The starting design was a 117-residue nanobody for which modelling found no reliable placement on its target, a bacterial repeat protein of the TIGR04076 family. All structures, and all verdicts on whether a mutation strengthened, weakened or preserved binding, were computed rather than measured.

Starting design: QVQLVESGGGLVQSGDSLRLSCTASGRTSGINIMGWYRQAPGKRRELVADISSEGNPFYADSVKGRFTISRDNTKDTVYLQMNSLKPEDTAVYYCNARDNKKYLQYWGKGTQVTVSS

Target: MKKKNVTIILRERRGACACHRGHQVGDRFDYASERGKLCPLAMHVAFPYIDIIRYGGEAPRVRDGRILFSCPDPDVLNIFELVPEEQPDDQE

A model of the two together, with the target as the first chain:
Amino acid sequence: MKKKNVTIILRERRGACACHRGHQVGDRFDYASERGKLCPLAMHVAFPYIDIIRYGGEAPRVRDGRILFSCPDPDVLNIFELVPEEQPDDQE
Amino acid sequence: QVQLVESGGGLVQSGDSLRLSCTASGRTSGINIMGWYRQAPGKRRELVADISSEGNPFYADSVKGRFTISRDNTKDTVYLQMNSLKPEDTAVYYCNARDNKKYLQYWGKGTQVTVSS
Repeated sequence: MKKKNVTIILRERRGACACHRGHQVGDRFDYASERGKLCPLAMHVAFPYIDIIRYGGEAPRVRDGRILFSCPDPDVLNIFELVPEEQPDDQE
Repeated sequence: QVQLVESGGGLVQSGDSLRLSCTASGRTSGINIMGWYRQAPGKRRELVADISSEGNPFYADSVKGRFTISRDNTKDTVYLQMNSLKPEDTAVYYCNARDNKKYLQYWGKGTQVTVSS
């Protein structure tokens, strides 16, 4: 298979309120095996970017070489990074 | 291929400092992010800090204010200065390097840091 896996890393919380899912800065999620553990709202935002990466599309550069997105909760504003995996995700 | 070699781990007491270093060798020209993760027994590997080739650092909340990451691009080396160490900092620390244009990620073998109370 040619699809890549993606690791999702919570890098920063910019909002004043704690994440209701309890996500902490530094948490990581393996998309192929752990996508159900990520907040559904964050996953909804992440999916188009993850799909581009998994099918070998050019990942959007959002800041300083890092692929970033934010959760949509305006009080929380978790900032996540997407880290593409080296190996095909059929190993997951 | 890129190989990462960590050094600087050890056994220290609570309140002590350690400095980790990691040198990348091989095809390093595309590496744009270097950093450190850690994994305690029975726990998941977690991001500690990373730093871009432009020198912009990021820190997990648990280490912010105590740890400082820096990078020497001429030596392809990243450093982690760990001050005010606590027993909960005990873990194997792994160097990580990324080439996000080629979707490549490299890991070191890890260096043990143990902080006794």

Residues are numbered sequentially along each chain, not by an antibody scheme, and every mutation was in the binder.

## Design 1: p.Lys102Arg

Lys102, in CDR3, had no assignable contacts. Put simply, p.Lys102Arg was predicted to leave the binder sticking about as before. The swap kept the positive charge, and the placement stayed uncertain. The starting design remained the incumbent, the best so far and the basis for the next design.

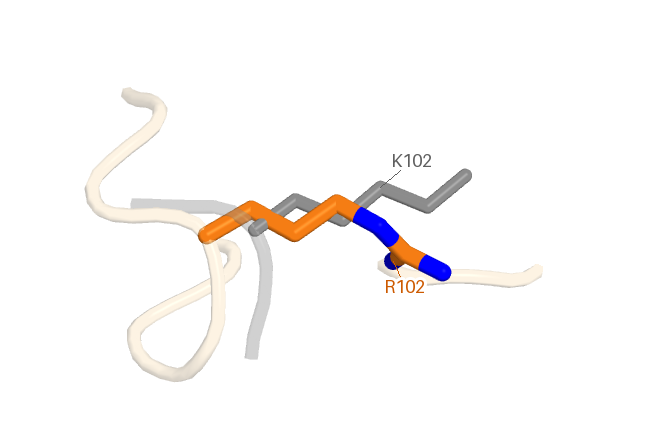
p.Lys102Arg, with the old binder laid onto the new pose and no target residue near enough to draw (old side chains are gray, new ones orange and target residues, where shown, blue). Throughout, dashed lines are the polar contacts of just the one model drawn; the text follows the consensus of the predictions, so the two can differ.

## Design 2: p.Ser52Lys

Ser52, in CDR2, likewise had no known partner. Predicted binding after p.Ser52Lys was worse than the incumbent's. Neither binder docked convincingly, so no contact explained the loss.

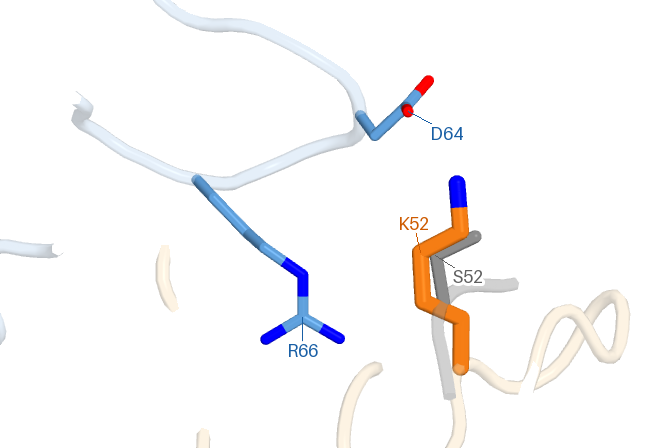
p.Ser52Lys beside target Asp64 and Arg66.

## Design 3: p.Asp50Arg

This mutation reversed the charge of CDR2's Asp50, whose contacts were also undefined. Against the incumbent, the variant lost on predicted affinity. Its placement was unresolved, leaving only a hint that the position disfavored positive charge or extra length.

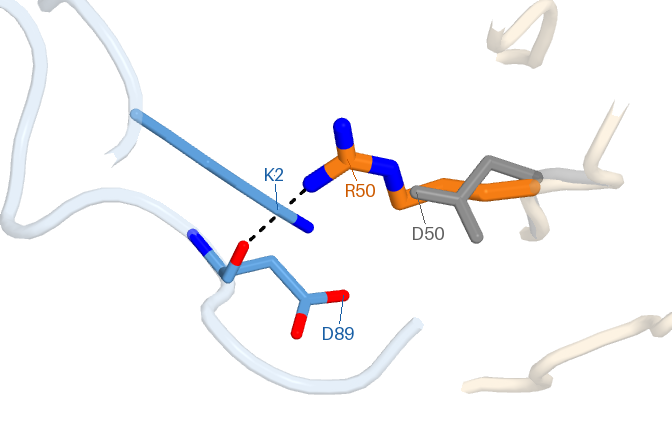
p.Asp50Arg with target Lys2 and Asp89, the old binder laid onto the new pose.

## Design 4: p.Lys101Trp

Lys101, in CDR3, had no established contacts. Judged against the incumbent, p.Lys101Trp conferred improved predicted binding and was carried forward. A credible pose emerged, with Trp101 resting against target Val62. A broad aromatic ring probably suited that hydrophobic spot better than a flexible, charged chain.

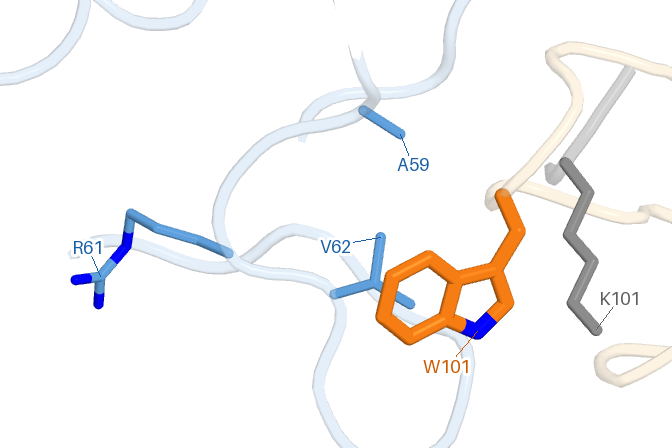
p.Lys101Trp with target Ala59, Arg61 and Val62.

## Design 5: p.Ser52Asn

In the new incumbent, Ser52 hydrogen-bonded to target Asp64. With p.Ser52Asn, the binder was predicted to grip far worse, and its pose became uncertain. Asparagine can also donate hydrogen bonds, so the trouble may have been its larger size or different geometry.

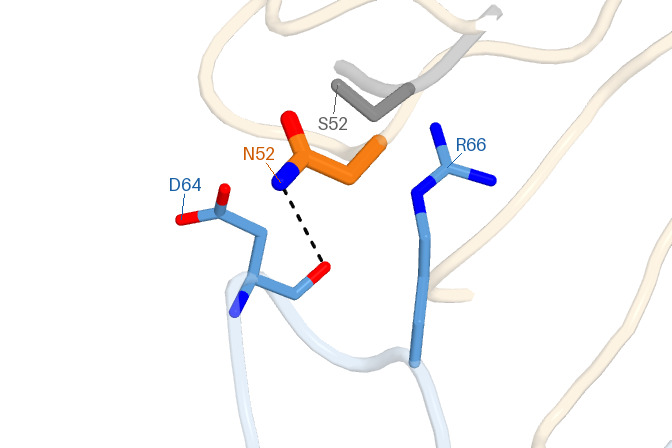
p.Ser52Asn beside target Asp64 and Arg66.

## Design 6: p.Asp50Glu

Asp50 formed salt bridges with target Arg11 and Arg66, close to the target's negatively charged Glu81. Relative to the incumbent, p.Asp50Glu was predicted to be highly detrimental to binding. No dependable pose remained although the charge was conserved, suggesting that the longer chain misplaced the carboxylate within this charged cluster.

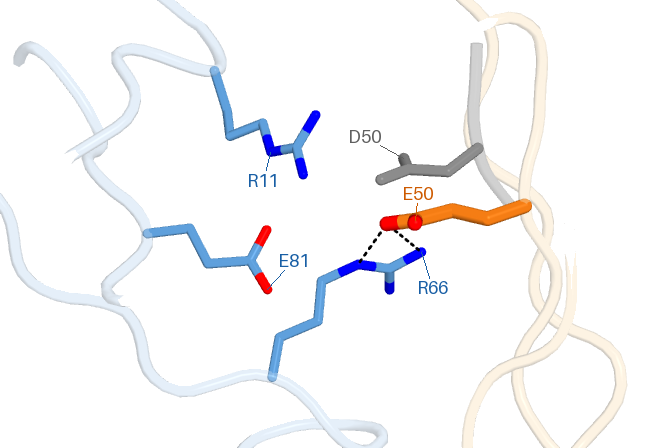
p.Asp50Glu among target Arg11, Arg66 and Glu81.

## Design 7: p.Trp101Tyr

Trp101 lay against target Val62. In short, p.Trp101Tyr was expected to make the binder stick about as tightly as before, and the incumbent kept tryptophan. Tyrosine also covered Val62, although a backbone hydrogen bond from binder Arg45 to target Arg28 disappeared. Either aromatic ring seemed sufficient.

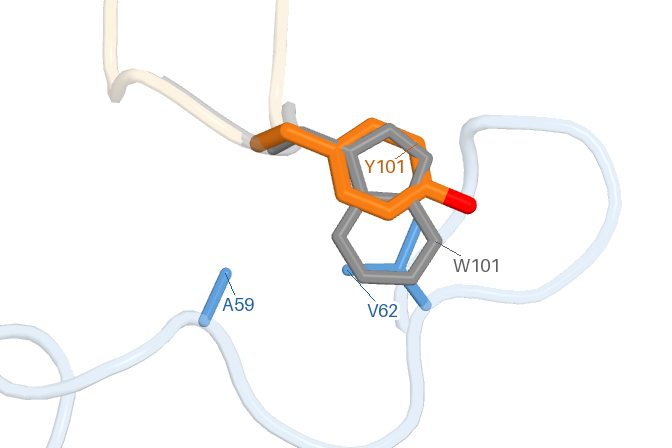
p.Trp101Tyr with target Ala59 and Val62.

## Design 8: p.Arg98Val

CDR3's Arg98 made a salt bridge with target Glu81 and touched Val83, while lying near the target's like-charged Arg11 and Arg66. Computed binding after p.Arg98Val was far worse than the incumbent's. The binder lost its defined placement, plausibly because short, uncharged valine could not pair with Glu81.

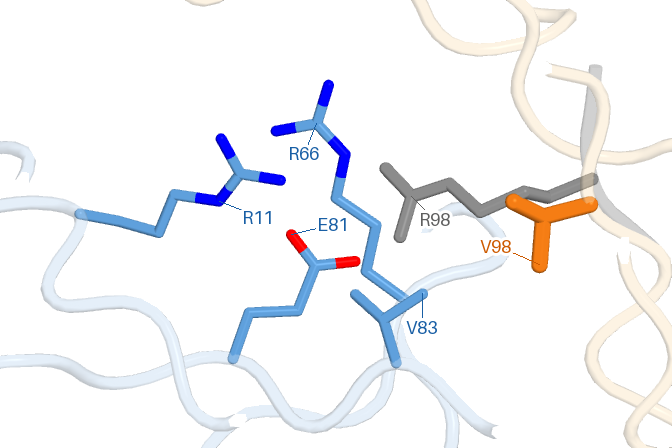
p.Arg98Val among target Arg11, Arg66, Glu81 and Val83.

## Design 9: p.Phe58Met

Phe58, in CDR2, leaned on target Arg11 and Arg66. The p.Phe58Met variant won against the incumbent on predicted affinity and replaced it. Methionine kept those contacts, while binder Leu47 reached target Arg11 and binder Asp50 gained a backbone hydrogen bond to target Arg66. A flexible, nonpolar chain may have let the neighboring surface settle closer.

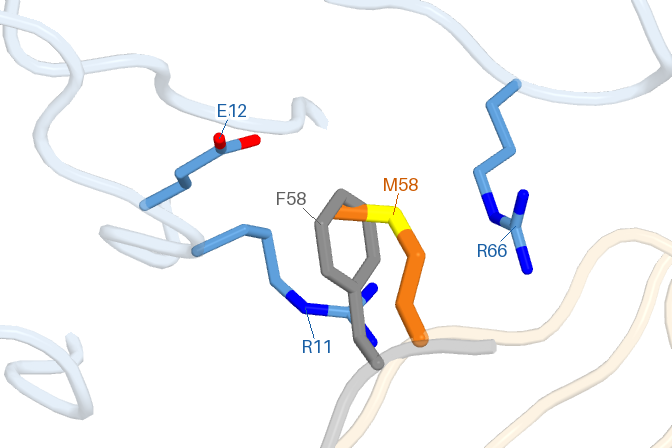
p.Phe58Met with target Arg11, Glu12 and Arg66.

## Design 10: p.Ser52Lys

Lysine was tried again at Ser52, which now both hydrogen-bonded to and nestled against target Asp64. Compared with the incumbent, the mutation conferred greatly diminished predicted binding. No clear pose survived. Lysine might have attracted the aspartate, but, like asparagine, it was probably too large for this spot.

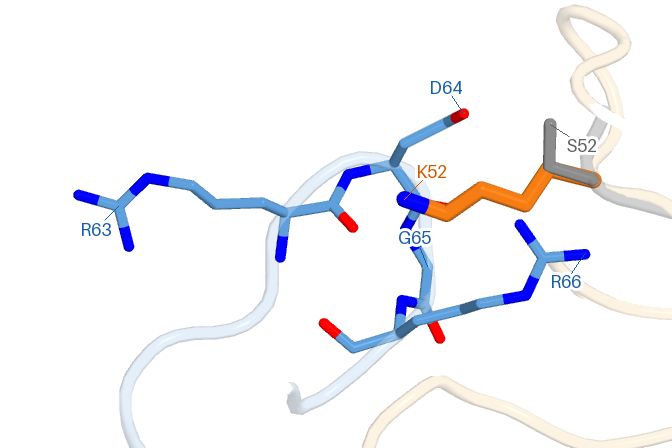
p.Ser52Lys laid onto the earlier pose, with target Arg63, Asp64, Gly65 and Arg66.

## Design 11: p.Tyr103Gln

CDR3's Tyr103 sat among target Lys4, Ile53, Gly56, Ala59 and Pro84, hydrogen-bonding to the backbone of Gly57 and Ala59. With p.Tyr103Gln, the modelled grip was far worse. Glutamine still touched Ile53 and Gly56 and made a backbone hydrogen bond to Lys4, and binder Asn100 met target Ile67. These apparently could not replace tyrosine's broad packing and its bonds to the target loop.

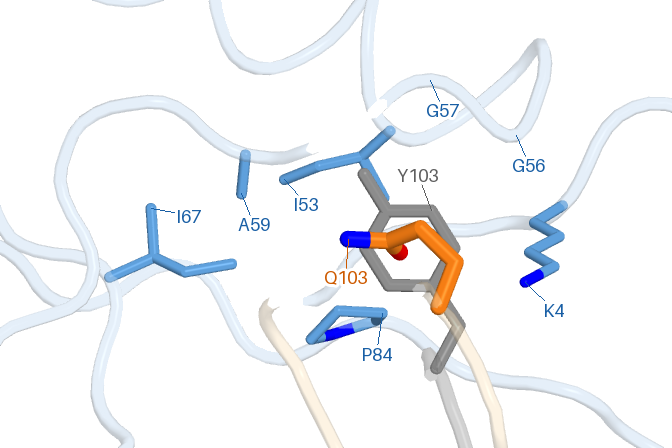
p.Tyr103Gln with target Lys4, Ile53, Gly56, Gly57, Ala59, Ile67 and Pro84.

## Design 12: p.Met58Tyr

Met58 lay along target Arg11 and Arg66. Relative to the incumbent, p.Met58Tyr was computed to be detrimental to binding. Tyrosine kept those contacts and added target Glu12, and binder Arg44 no longer sat near the like-charged target Arg28. However, binder Asp50 lost its backbone hydrogen bond to target Arg66. Phenylalanine had also lacked that bond, suggesting that a rigid ring here hindered the fit.

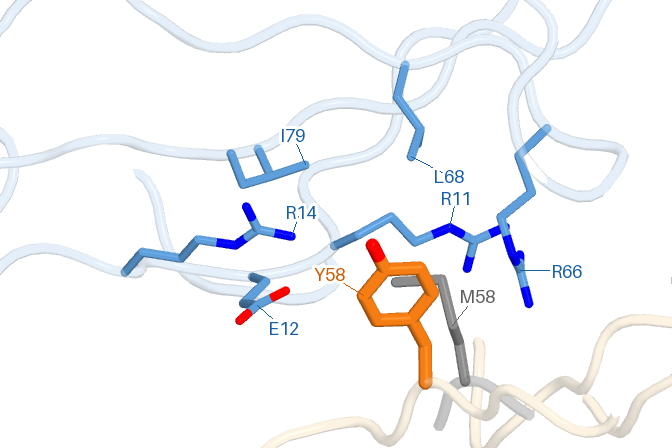
p.Met58Tyr among target residues including Arg11, Glu12 and Arg66.

## Design 13: p.Lys102Arg + p.Gln105Asn

In CDR3, Lys102 had no lasting target contact, while Gln105 hydrogen-bonded to the backbone of target Pro84. Put simply, the pair was predicted to make the binder stick far more tightly, and both mutations entered the incumbent.

Arg102 found no steady partner either. Asn105 kept the Pro84 bond and also pressed against target Glu85. Binder framework residues Tyr37 and Trp107 gained packing against target Glu86, with Tyr37 hydrogen-bonding to it too. The shorter amide may have drawn this loop closer, but neither mutation was tested alone in this background, so the credit could not be divided.

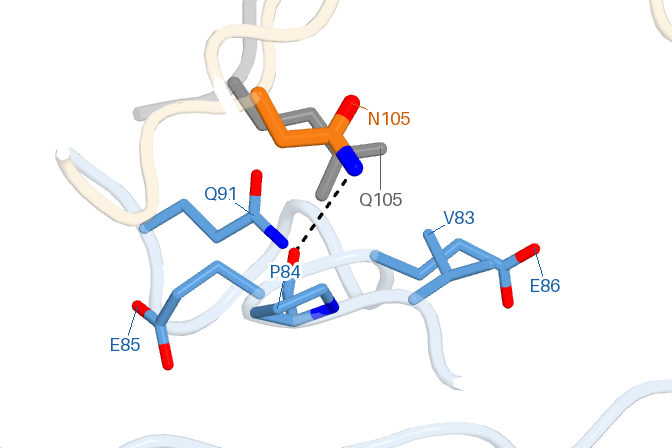
p.Gln105Asn with target Val83, Pro84, Glu85, Glu86 and Gln91.

## Design 14: p.Tyr59Pro

Tyr59, in CDR2, only grazed target Arg11. Predicted binding after p.Tyr59Pro fell far below the incumbent's. Proline made no persistent contact, binder Met58 gained a backbone hydrogen bond to target Arg11, and binder Arg98 no longer lay close to target Arg66. These shifts did not explain the loss; proline may have strained the binder's own backbone.

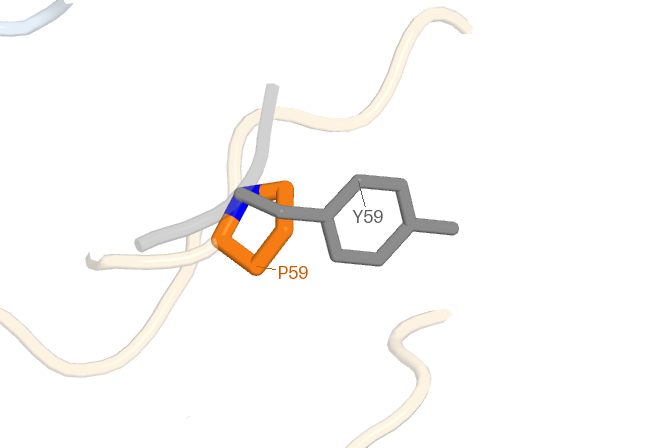
p.Tyr59Pro, with no target residue near enough to draw.

## Design 15: p.Asp50Gln + p.Met58Lys

Asp50 bridged target Arg11 and Arg66, and Met58 rested on the same arginines. Against the incumbent, the double variant lost heavily on predicted affinity and could not be reliably placed. Removing a negative charge and adding a positive one probably made this patch repulsive, though each mutation's share was unknown.

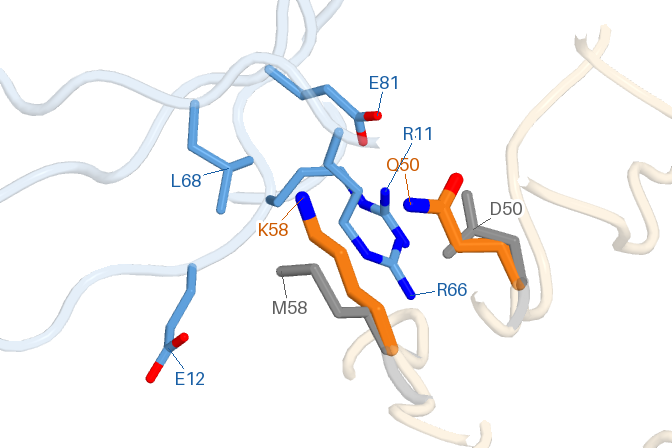
p.Asp50Gln + p.Met58Lys laid onto the earlier pose, with target Arg11, Glu12, Arg66, Leu68 and Glu81.

## Design 16: p.Tyr59Glu + p.Arg98Val

Tyr59 brushed target Arg11, while Arg98 paired with target Glu81 and touched Val83. Judged against the incumbent, these mutations conferred much weaker computed binding. The pose became indeterminate, as it had with p.Arg98Val alone. That mutation may have sufficed, leaving the effect of Glu59 unclear.

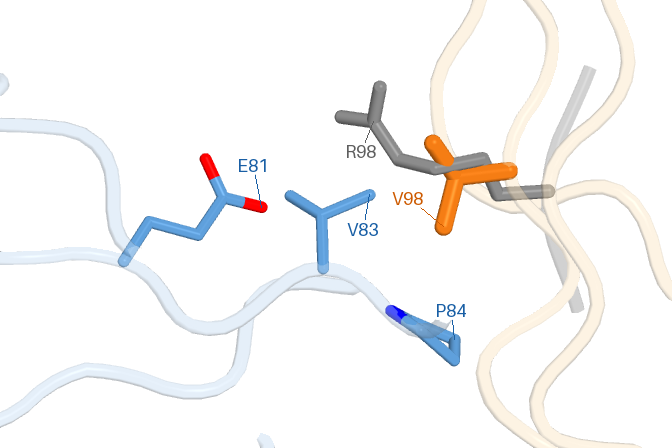
p.Arg98Val with target Glu81, Val83 and Pro84.

## Design 17: p.Asn105Ser

Asn105 bonded to the backbone of target Pro84 and lay against Glu85. With p.Asn105Ser, the binder was expected to grip far worse. Serine merely skimmed target Pro84 and Glu86, and binder Tyr37 and Trp107 lost their recently gained contacts with Glu86. New contacts from binder Leu47 to target Ile9 and binder Tyr103 to target Lys4 did not compensate. Serine was probably too short to hold the loop.

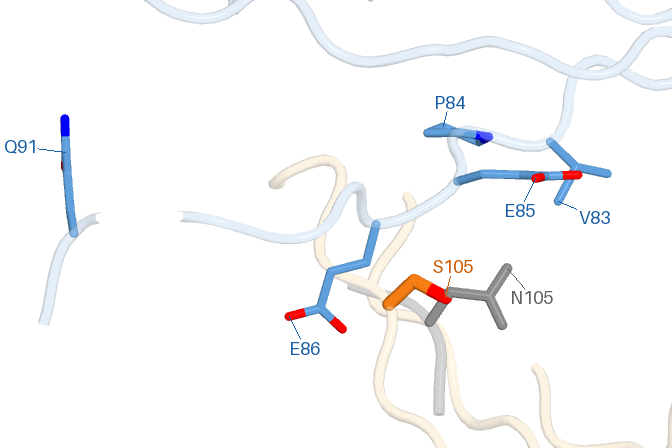
p.Asn105Ser with target Val83, Pro84, Glu85, Glu86 and Gln91.

## The resulting binder

The best predicted binder was design 13, carrying p.Phe58Met + p.Lys101Trp + p.Lys102Arg + p.Gln105Asn. It ranked far above the starting design and had a confidently modelled interface.

Final sequence: QVQLVESGGGLVQSGDSLRLSCTASGRTSGINIMGWYRQAPGKRRELVADISSEGNPMYADSVKGRFTISRDNTKDTVYLQMNSLKPEDTAVYYCNARDNWRYLNYWGKGTQVTVSS

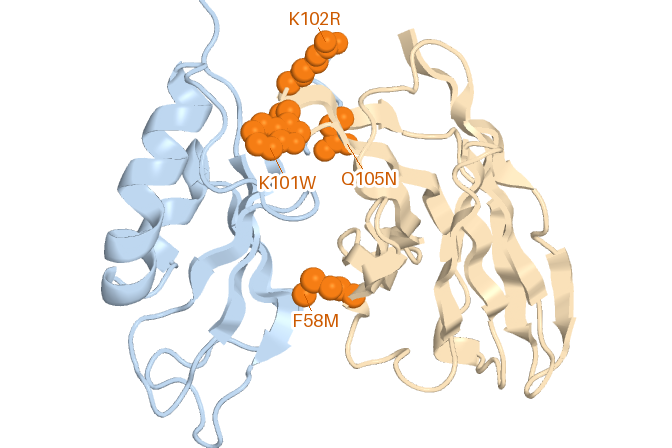
The whole final complex, with the target pale blue, the binder pale orange and side chains that differ from the start as orange spheres.

At the target's charged cluster of Arg11, Arg66 and Glu81, the predictions favored a binder with a short acid at position 50, arginine at 98 and flexible methionine at 58. Beside target Asp64, they favored a small hydrogen-bonding serine at binder position 52.

Along the binder's CDR3, they favored tryptophan or tyrosine at 101 against target Val62, tyrosine at 103 against target Ile53 and the Gly56–Ala59 loop, and asparagine at 105 along target Pro84–Glu86, supported by binder Tyr37 and Trp107. Arg102 was retained without a demonstrated benefit of its own.

The predictions disfavored enlarging binder Ser52, lengthening Asp50 or reversing its charge, placing aromatic rings at 58 or proline at 59, and trimming Arg98, Tyr103 or Asn105. Side-chain length seemed to matter alongside charge, since even glutamate in place of Asp50 carried a large predicted cost.